The target was a PqqD family protein, with the sequence: MFSRKKNTGGVEGLKLSPSVSVIEGEQGTVLFDARRGEYYQVNELGLLIVRALAEGEDFASIVNRIVAAYEVTPQTATEDVTNFLLQVKDLGVVE

The starting binder was a nanobody, numbered sequentially along its chain: DVQLVESGGGLVQPGGSLRLSCAASESIISKNMMAWYRQGPGEQRELVAVILINGEKLYADSVKGRFTISRDNAKNMVYLLMSNLRPEDTAVYYCNRIGQDPWGQGTQVTVSS

A model of the two together, with the target as the first chain:
């Protein structure tokens, strides 16, 4: 018997770090971490995920939004969202 | 192609002040989010201050309360007023539009007793 939480690889419940601001412009979107002085460019998919996190959406809702927006399978969307969240967790952008 | 030229750096004692300037070759300052970055010896480049199109300002914690970013849209200039400077502020300072890779030559700020 396996916990449902383990299906998302520990990315459920993540929130944007309070030190991180989302800066959107014509040149693209940047995540700015004021505590570290670090910045990261994100693509359209990354921006969609980060906005959804800031709005308090859960993992399943984010995946559903990706499926609708990009017309991909739920499996593909789950992998993409999971991979993105793991990367930004490692950077300290989400916690 | 937009060109950005940094100036105003120099040697200053701890506790001193400097104002850095960033001149743009085209009228782009009012239309872009502008930032100041710095890179110390052997360190990765750090974003220290941002001014958004709407005029809102953001700062890295390391400079908050000591640095002030500003702009003059009529002169197509961005500024960084640095106060109460510390040795750890020693770096080459760059201005750029947020999200752009090409960098100018920067301006050296050296804070030493």
């Amino acid at each position: 018997m396996f916990s449902r939480k383990k299906n998302t690889g520990g990315v459920e419940g993540l929130k944007l770090s309070p030190s991180v601001s989302v800066i959107e412009g014509e040149q693209g979107t940047v995540l700015f971490d004021a505590r570290r002085g670090e910045y990261y460019q994100v693509n359209e998919l990354g921006l969609l995920i980060v906005r959804a996190l800031a709005e308090g959406e859960d993992f399943a809702s984010i995946v559903n939004r990706i499926v609708a927006a990009y017309e991909v399978t739920p499996q593909t969307a789950t992998e993409d969202v999971t991979n993105f969240l793991l990367q930004v967790k490692d950077l300290g952008v989400v916690e | 192609d937009v060109q950005l030229v940094e100036s105003g750096g120099g040697l200053v004692q701890p506790g001193g002040s400097l104002r850095l300037s960033c001149a743009a070759s085209e009228s782009i300052i009012s239309k872009n989010m502008m930032a100041w970055y710095r890179q110390g010896p052997g360190e990765q480049r750090e974003l220290v201050a941002v001014i958004l199109i709407n005029g809102e300002k953001l700062y890295a914690d390391s400079v908050k309360g000591r640095f002030t970013i500003s702009r003059d849209n009529a002169k197509n200039m961005v500024y960084l007023l640095m106060s109460n400077l510390r040795p750890e502020d020693t770096a080459v300072y760059y201005c750029n539009r947020i999200g752009q890779d090409p960098w100018g030559q920067g301006t050296q700020v050296t804070v030493s007793s």

All structures and binding outcomes described here were computed, not measured.

## Mutant 1: M33I and G99A

In the starting binder, M33 of CDR1 lay against target I23, E24 and G25, while G99 of CDR3 only grazed target Q41. With M33I and G99A, the predicted hold on the target tightened greatly, and this mutant became the reference, the design on which further substitutions were made.

I33 kept only the contact with target I23, and A99 settled against target G28 and Q41. The added methyl group may have filled a shallow space or steadied the loop, but the gain could not be assigned to either substitution alone.

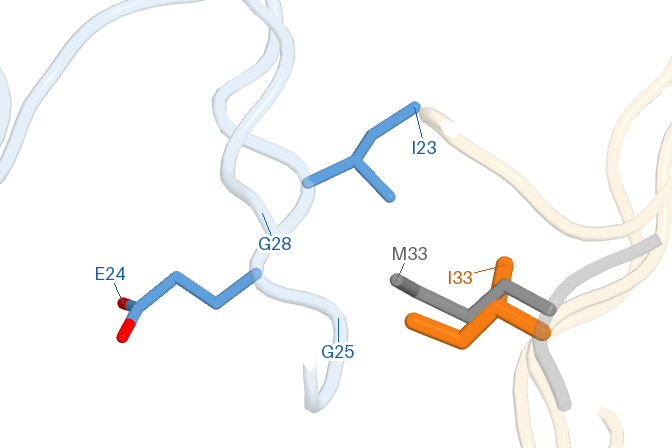
M33I beside target I23, E24, G25 and G28, with the old side chain gray, the new one orange and target residues blue. In every panel, a dashed line is a polar contact in that particular model; the discussion ignores those that don't recur across predictions.

## Mutant 2: L52V and A99M

L52 of CDR2 brushed target I23, and A99 rested on target G28 and Q41. The pair L52V and A99M was predicted to be affinity-reducing, and the reference stood.

V52 made no lasting contact, while M99 left target G28 and lay along V30, Y39 and Q41. Reaching more of the target thus brought no net benefit, although the shorter side chain at 52 may have shared the blame.

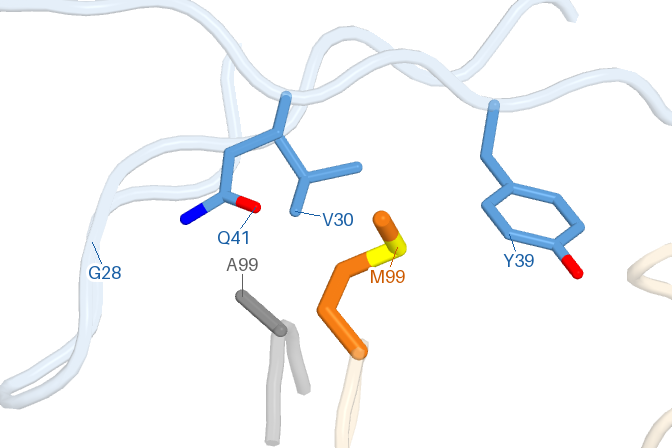
A99M with target G28, V30, Y39 and Q41.

## Mutant 3: K31A and I98Y

K31 of CDR1 had no stable partner on the target, whereas I98 of CDR3 sat against target I23 and V30. When the binder underwent K31A and I98Y, its complex was expected to form far less readily, and neither was kept.

The mutant could not be placed reliably on the target. Suspicion fell on the tyrosine, which brought a large ring and a hydroxyl to an aliphatic contact, but this pair did not separate the two effects.

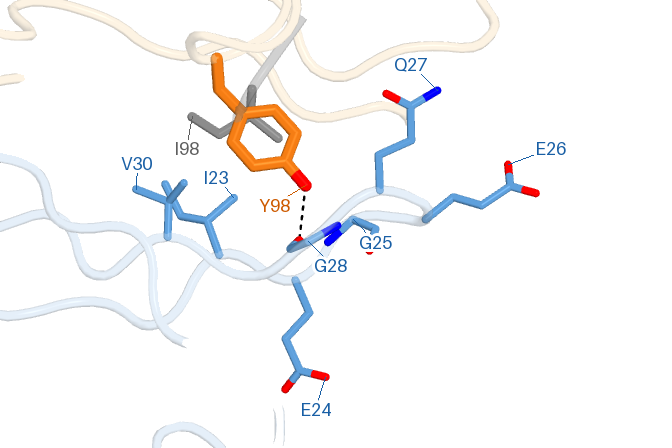
I98Y with target residues I23 through G28 and V30.

## Mutant 4: L58N and Q100S

L58 of CDR2 covered target I23 and F32, and Q100 of CDR3 leaned on target Q27. The variant carrying L58N and Q100S was dropped, as it was predicted to bind far worse.

No dependable binding geometry emerged. Putting a polar amide against two hydrophobic side chains was a plausible cause, though a contribution from the serine could not be excluded.

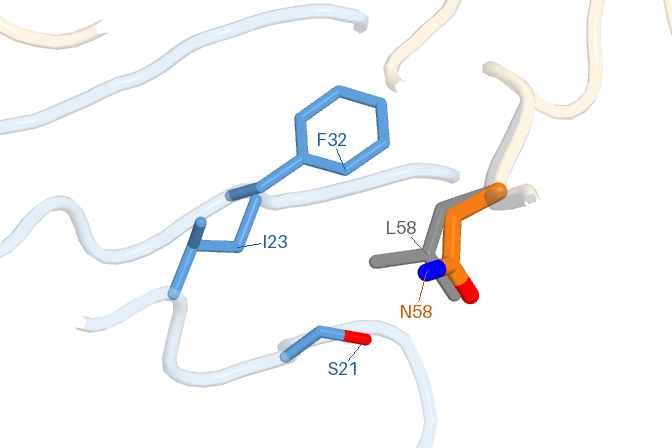
L58N overlaid on the reference pose, with target S21, I23 and F32.

## Mutant 5: L58M

L58M exchanged the same leucine, over target I23 and F32, for a longer, unbranched hydrophobic residue. As a result, computed affinity decreased, and leucine was retained.

M58 preserved both contacts and also reached target S21. Hydrophobic character alone was apparently not enough: leucine may have fitted the surface more closely, or had less flexibility to give up on binding.

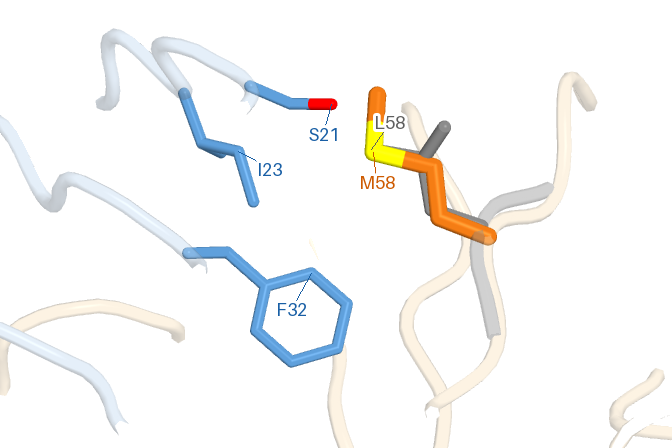
L58M with target S21, I23 and F32.

## Mutant 6: Y59W

Y59 of CDR2 made only glancing contact with target F32 and A34. With Y59W, the modelled hold on the target loosened sharply, and the reference was unchanged.

The complex was too uncertain for contacts to be read, and the tyrosine's faint contacts did not explain so large a loss. The bulkier indole may have crowded the interface or disturbed neighboring binder residues.

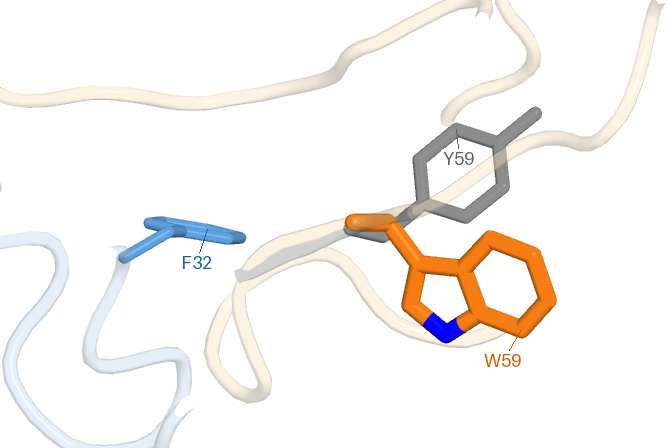
Y59W overlaid on the reference pose, beside target F32.

## Mutant 7: V50M

V50M lengthened a CDR2 side chain that rested on target I23. The prediction classed it as affinity-reducing, so valine stayed.

M50 touched target F32 as well as I23, but binder I98 lost its own contact with I23. Several binder side chains converged on this target residue, and enlarging one probably came at a neighbor's expense.

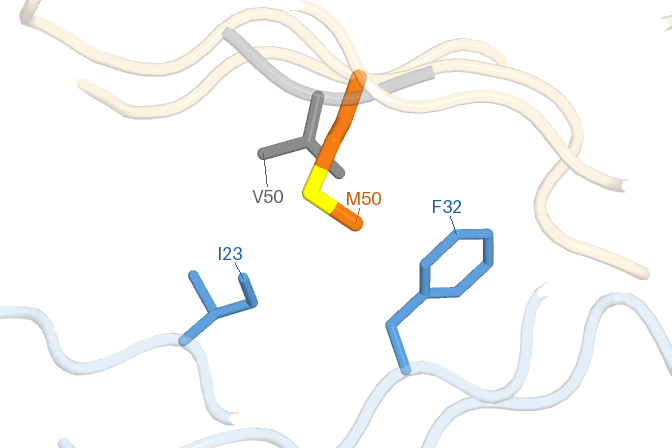
V50M with target I23 and F32.

## Mutant 8: A99I

A99 occupied a spot against target G28 and Q41. Once the binder carried A99I, the complex was predicted to form much less readily, and alanine was kept.

Modelling gave no trustworthy arrangement of the two proteins. Contact with a glycine is essentially contact with backbone, which probably left little room for a side chain branched at its base. The unbranched methionine of mutant 2 may have fared less badly because it could bend away.

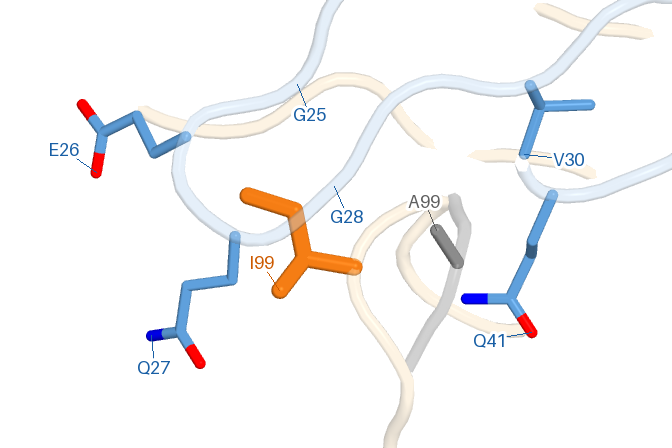
A99I overlaid on the reference pose, with target G25 through G28, V30 and Q41.

## Mutant 9: I98Y

I98Y, now made alone, replaced the isoleucine that bridged target I23 and V30. This variant was discarded, with far weaker predicted binding.

Its position on the target was again unresolved. The tyrosine was therefore sufficient for a loss like that of mutant 3, without K31A, presumably because its ring did not fit the space that isoleucine filled.

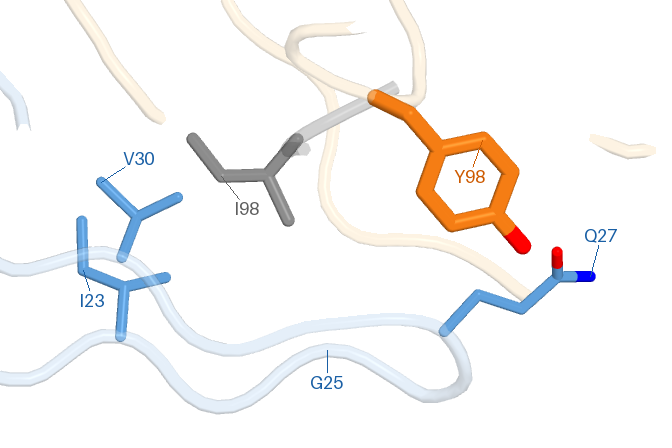
I98Y overlaid on the reference pose, with target I23, G25, Q27 and V30.

## Mutant 10: R97E

R97E reversed the charge of a CDR3 residue that had no persistent contact with the target. Predicted affinity increased as a result, and the mutant became the reference.

E97 lightly touched target Q27, and binder A99 gained a contact with the same residue. Removing the long arginine may have let the loop sit closer. No salt bridge appeared, so the contacts offered no simple explanation by charge pairing.

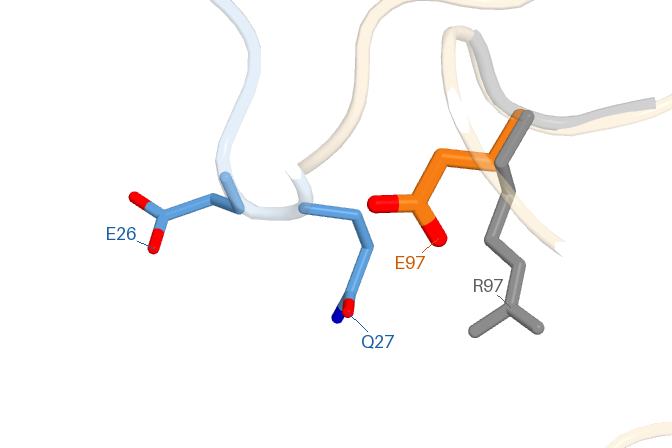
R97E with target E26 and Q27.

## Mutant 11: I33Y and A99N

Binder I33 met target I23, and A99 now nestled among target Q27, G28 and Q41. With I33Y and A99N, the computed hold on the target slackened greatly, and both were set aside.

Y33 spread across target I23, E24 and G25. N99 gave up the alanine's packing for a hydrogen bond to target Q41, and binder E97 formed one to target Q27. Such bonds must repay the cost of stripping water from polar groups, and these may not have made up for the lost fit. The bulk of Y33 could equally have been responsible.

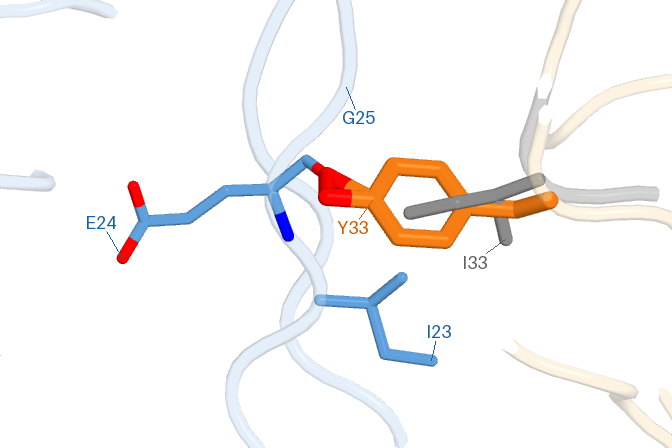
I33Y with target I23, E24 and G25.

## Mutant 12: I98V and A99H

I98V shortened the side chain on target I23 and V30, while A99H enlarged the one on target Q27, G28 and Q41. Together they were computed to be strongly affinity-reducing, and the reference remained.

No well-defined complex was obtained. An imidazole ring may have been too large for the alanine's site, and valine may have left a gap, but their shares could not be told from this mutant.

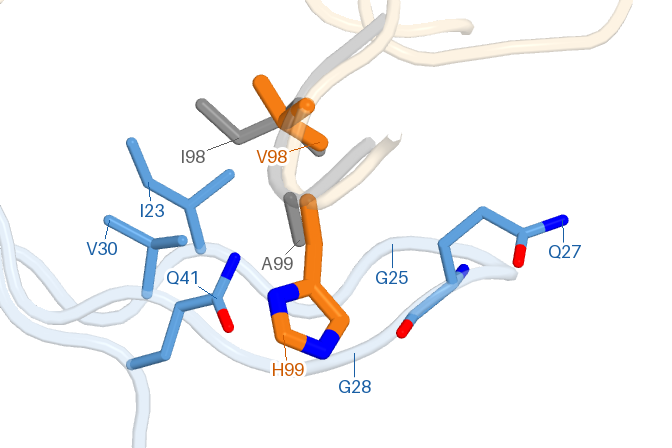
I98V and A99H overlaid on the reference pose, with target I23, G25, Q27, G28, V30 and Q41.

## Mutant 13: Q100G

Q100G removed the CDR3 side chain that lay against target Q27. After this substitution the complex was expected to form more readily, and the mutant took over as the reference.

G100 only skimmed target Q27, against which binder E97 now rested more fully. The glutamine's contact was evidently dispensable, and glycine may have allowed a backbone conformation that seated the neighboring residues better.

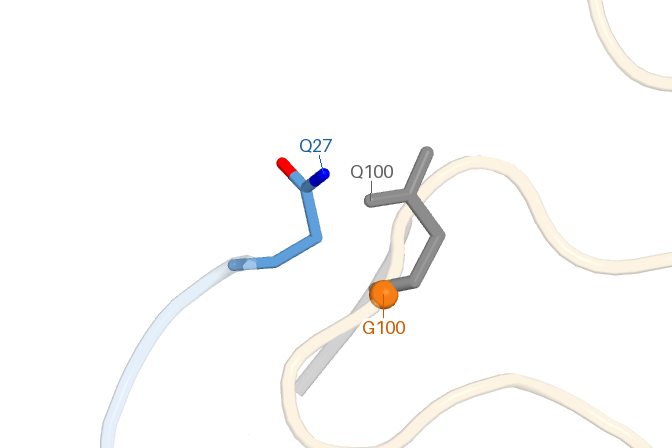
Q100G beside target Q27.

## Mutant 14: E97R

E97R restored the original arginine in place of the glutamate resting on target Q27, this time with G100 present. The variant was rejected, since its modelled binding was far poorer.

R97 made only marginal contact with target Q27. The result agreed with mutant 10: glutamate was favored over arginine with either glutamine or glycine at 100, perhaps because it fitted better beside the target loop. The modest change in contact did not fully explain the size of the loss.

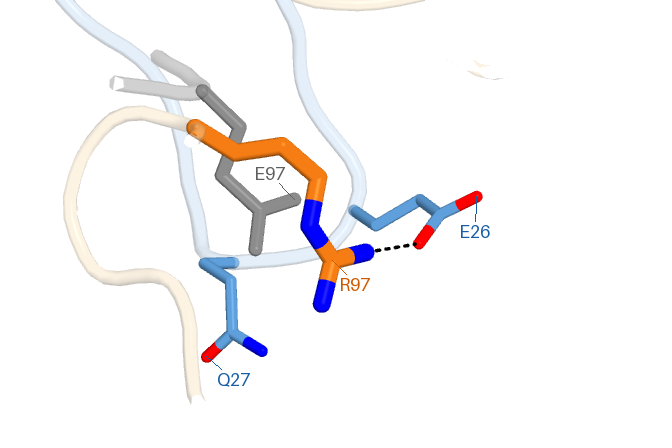
E97R with target E26 and Q27.

## Mutant 15: I98L

I98L replaced the isoleucine on target I23 and V30 with its isomer. In consequence, predicted affinity fell, and isoleucine was retained.

L98 touched the same target residues, so the contacts did not account for the difference. Since size and hydrophobicity hardly changed, the position of the branch probably mattered, through either surface fit or loop conformation.

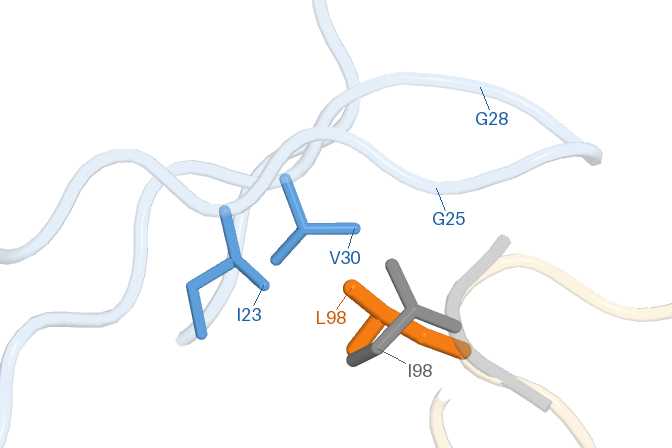
I98L with target I23, G25, G28 and V30.

## Mutant 16: A99V

In the current reference, A99 lay against target Q27 and G28. With A99V, the binder's predicted grip loosened, and the substitution was not carried forward.

V99 kept both contacts, but binder E97 no longer rested on target Q27. The extra methyl groups may have nudged the loop outward, a milder form of the crowding inferred for isoleucine.

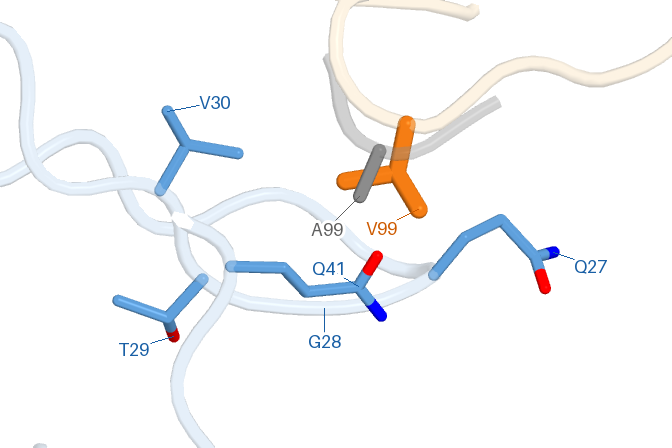
A99V with target Q27, G28, T29, V30 and Q41.

## Mutant 17: I98F

I98F put an aromatic ring in place of the isoleucine spanning target I23 and V30. It was predicted to be severely affinity-reducing, and the reference stood.

F98 still reached both residues, but binder E97 lost its packing against target Q27, as did A99 against target G28. The ring seemed to wedge the rest of CDR3 away. Because phenylalanine lacks a hydroxyl, bulk or shape was probably enough to explain the earlier losses with tyrosine too.

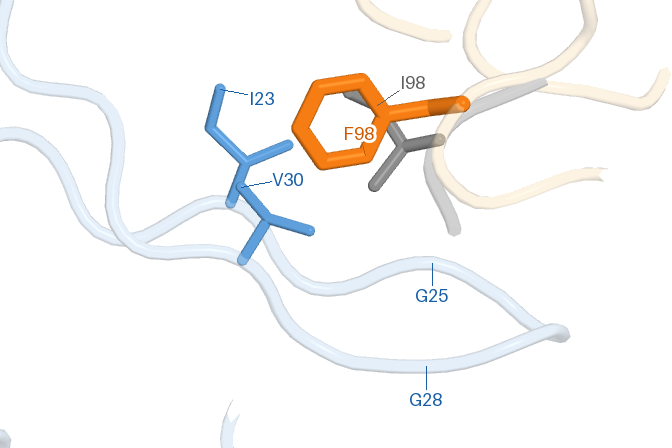
I98F with target I23, G25, G28 and V30.

## Mutant 18: I98V

I98V, made alone, trimmed a carbon from the side chain on target I23 and V30 while preserving its branch point. With this substitution the complex was computed to form less readily, and isoleucine stayed.

V98 kept the same partners but presumably filled the space less completely. The loss was smaller than in mutant 12, which suggested that A99H had added to the damage there, although the two references differed at position 100.

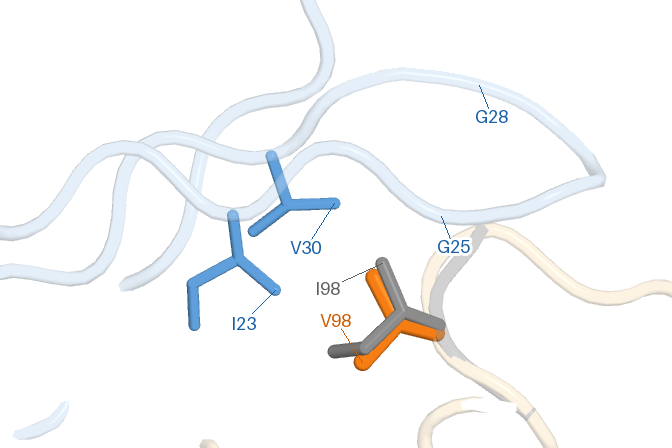
I98V with target I23, G25, G28 and V30.

## The final design and the target's preferences

The best design overall was mutant 13, which carried M33I, R97E, G99A and Q100G and was predicted to bind far better than the start. Its sequence was: DVQLVESGGGLVQPGGSLRLSCAASESIISKNIMAWYRQGPGEQRELVAVILINGEKLYADSVKGRFTISRDNAKNMVYLLMSNLRPEDTAVYYCNEIAGDPWGQGTQVTVSS

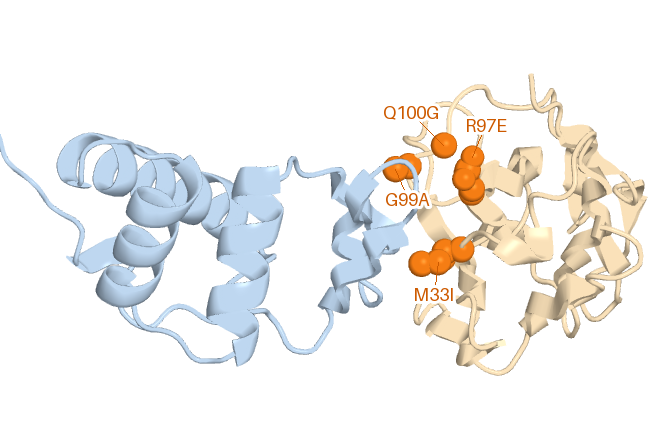
The whole final complex, with the target pale blue, the binder pale orange and the side chains that differ from the start as orange spheres.

The predictions favored a binder that covered the hydrophobic side chains of the target's strands with closely fitted aliphatic residues. In the confidently modelled final complex, binder I33, V50, L58 and I98 surrounded target I23, with L58 extending to target F32 and I98 to target V30. The framework also contributed: binder Y37 met target Y39, L47 lay on target F32 and Y39, and D61 on target A34 and R35. Backbone hydrogen bonds joined L47 to target G37 and D61 to target A34. These framework positions were never varied, so their preferences remained untested.

Shape counted as well as hydrophobicity. At binder position 98, isoleucine was preferred to leucine and valine, and greatly preferred to aromatic rings. Valine at 50 and leucine at 58 each outperformed methionine, while isoleucine at 33 was supported only in combination with other substitutions. Facing target Q27 and G28, the predictions favored glutamate over arginine at 97, a small alanine at 99 and glycine over glutamine at 100.

The substitutions to avoid were mostly those that added bulk: rings at 98, branched side chains at 99 and tryptophan at 59. A polar residue at 58 was also suspect. Longer side chains repeatedly reached more of the target in mutants whose predicted binding was weaker, so a substitution was best judged by how well it fitted and whether its neighbors kept their own contacts.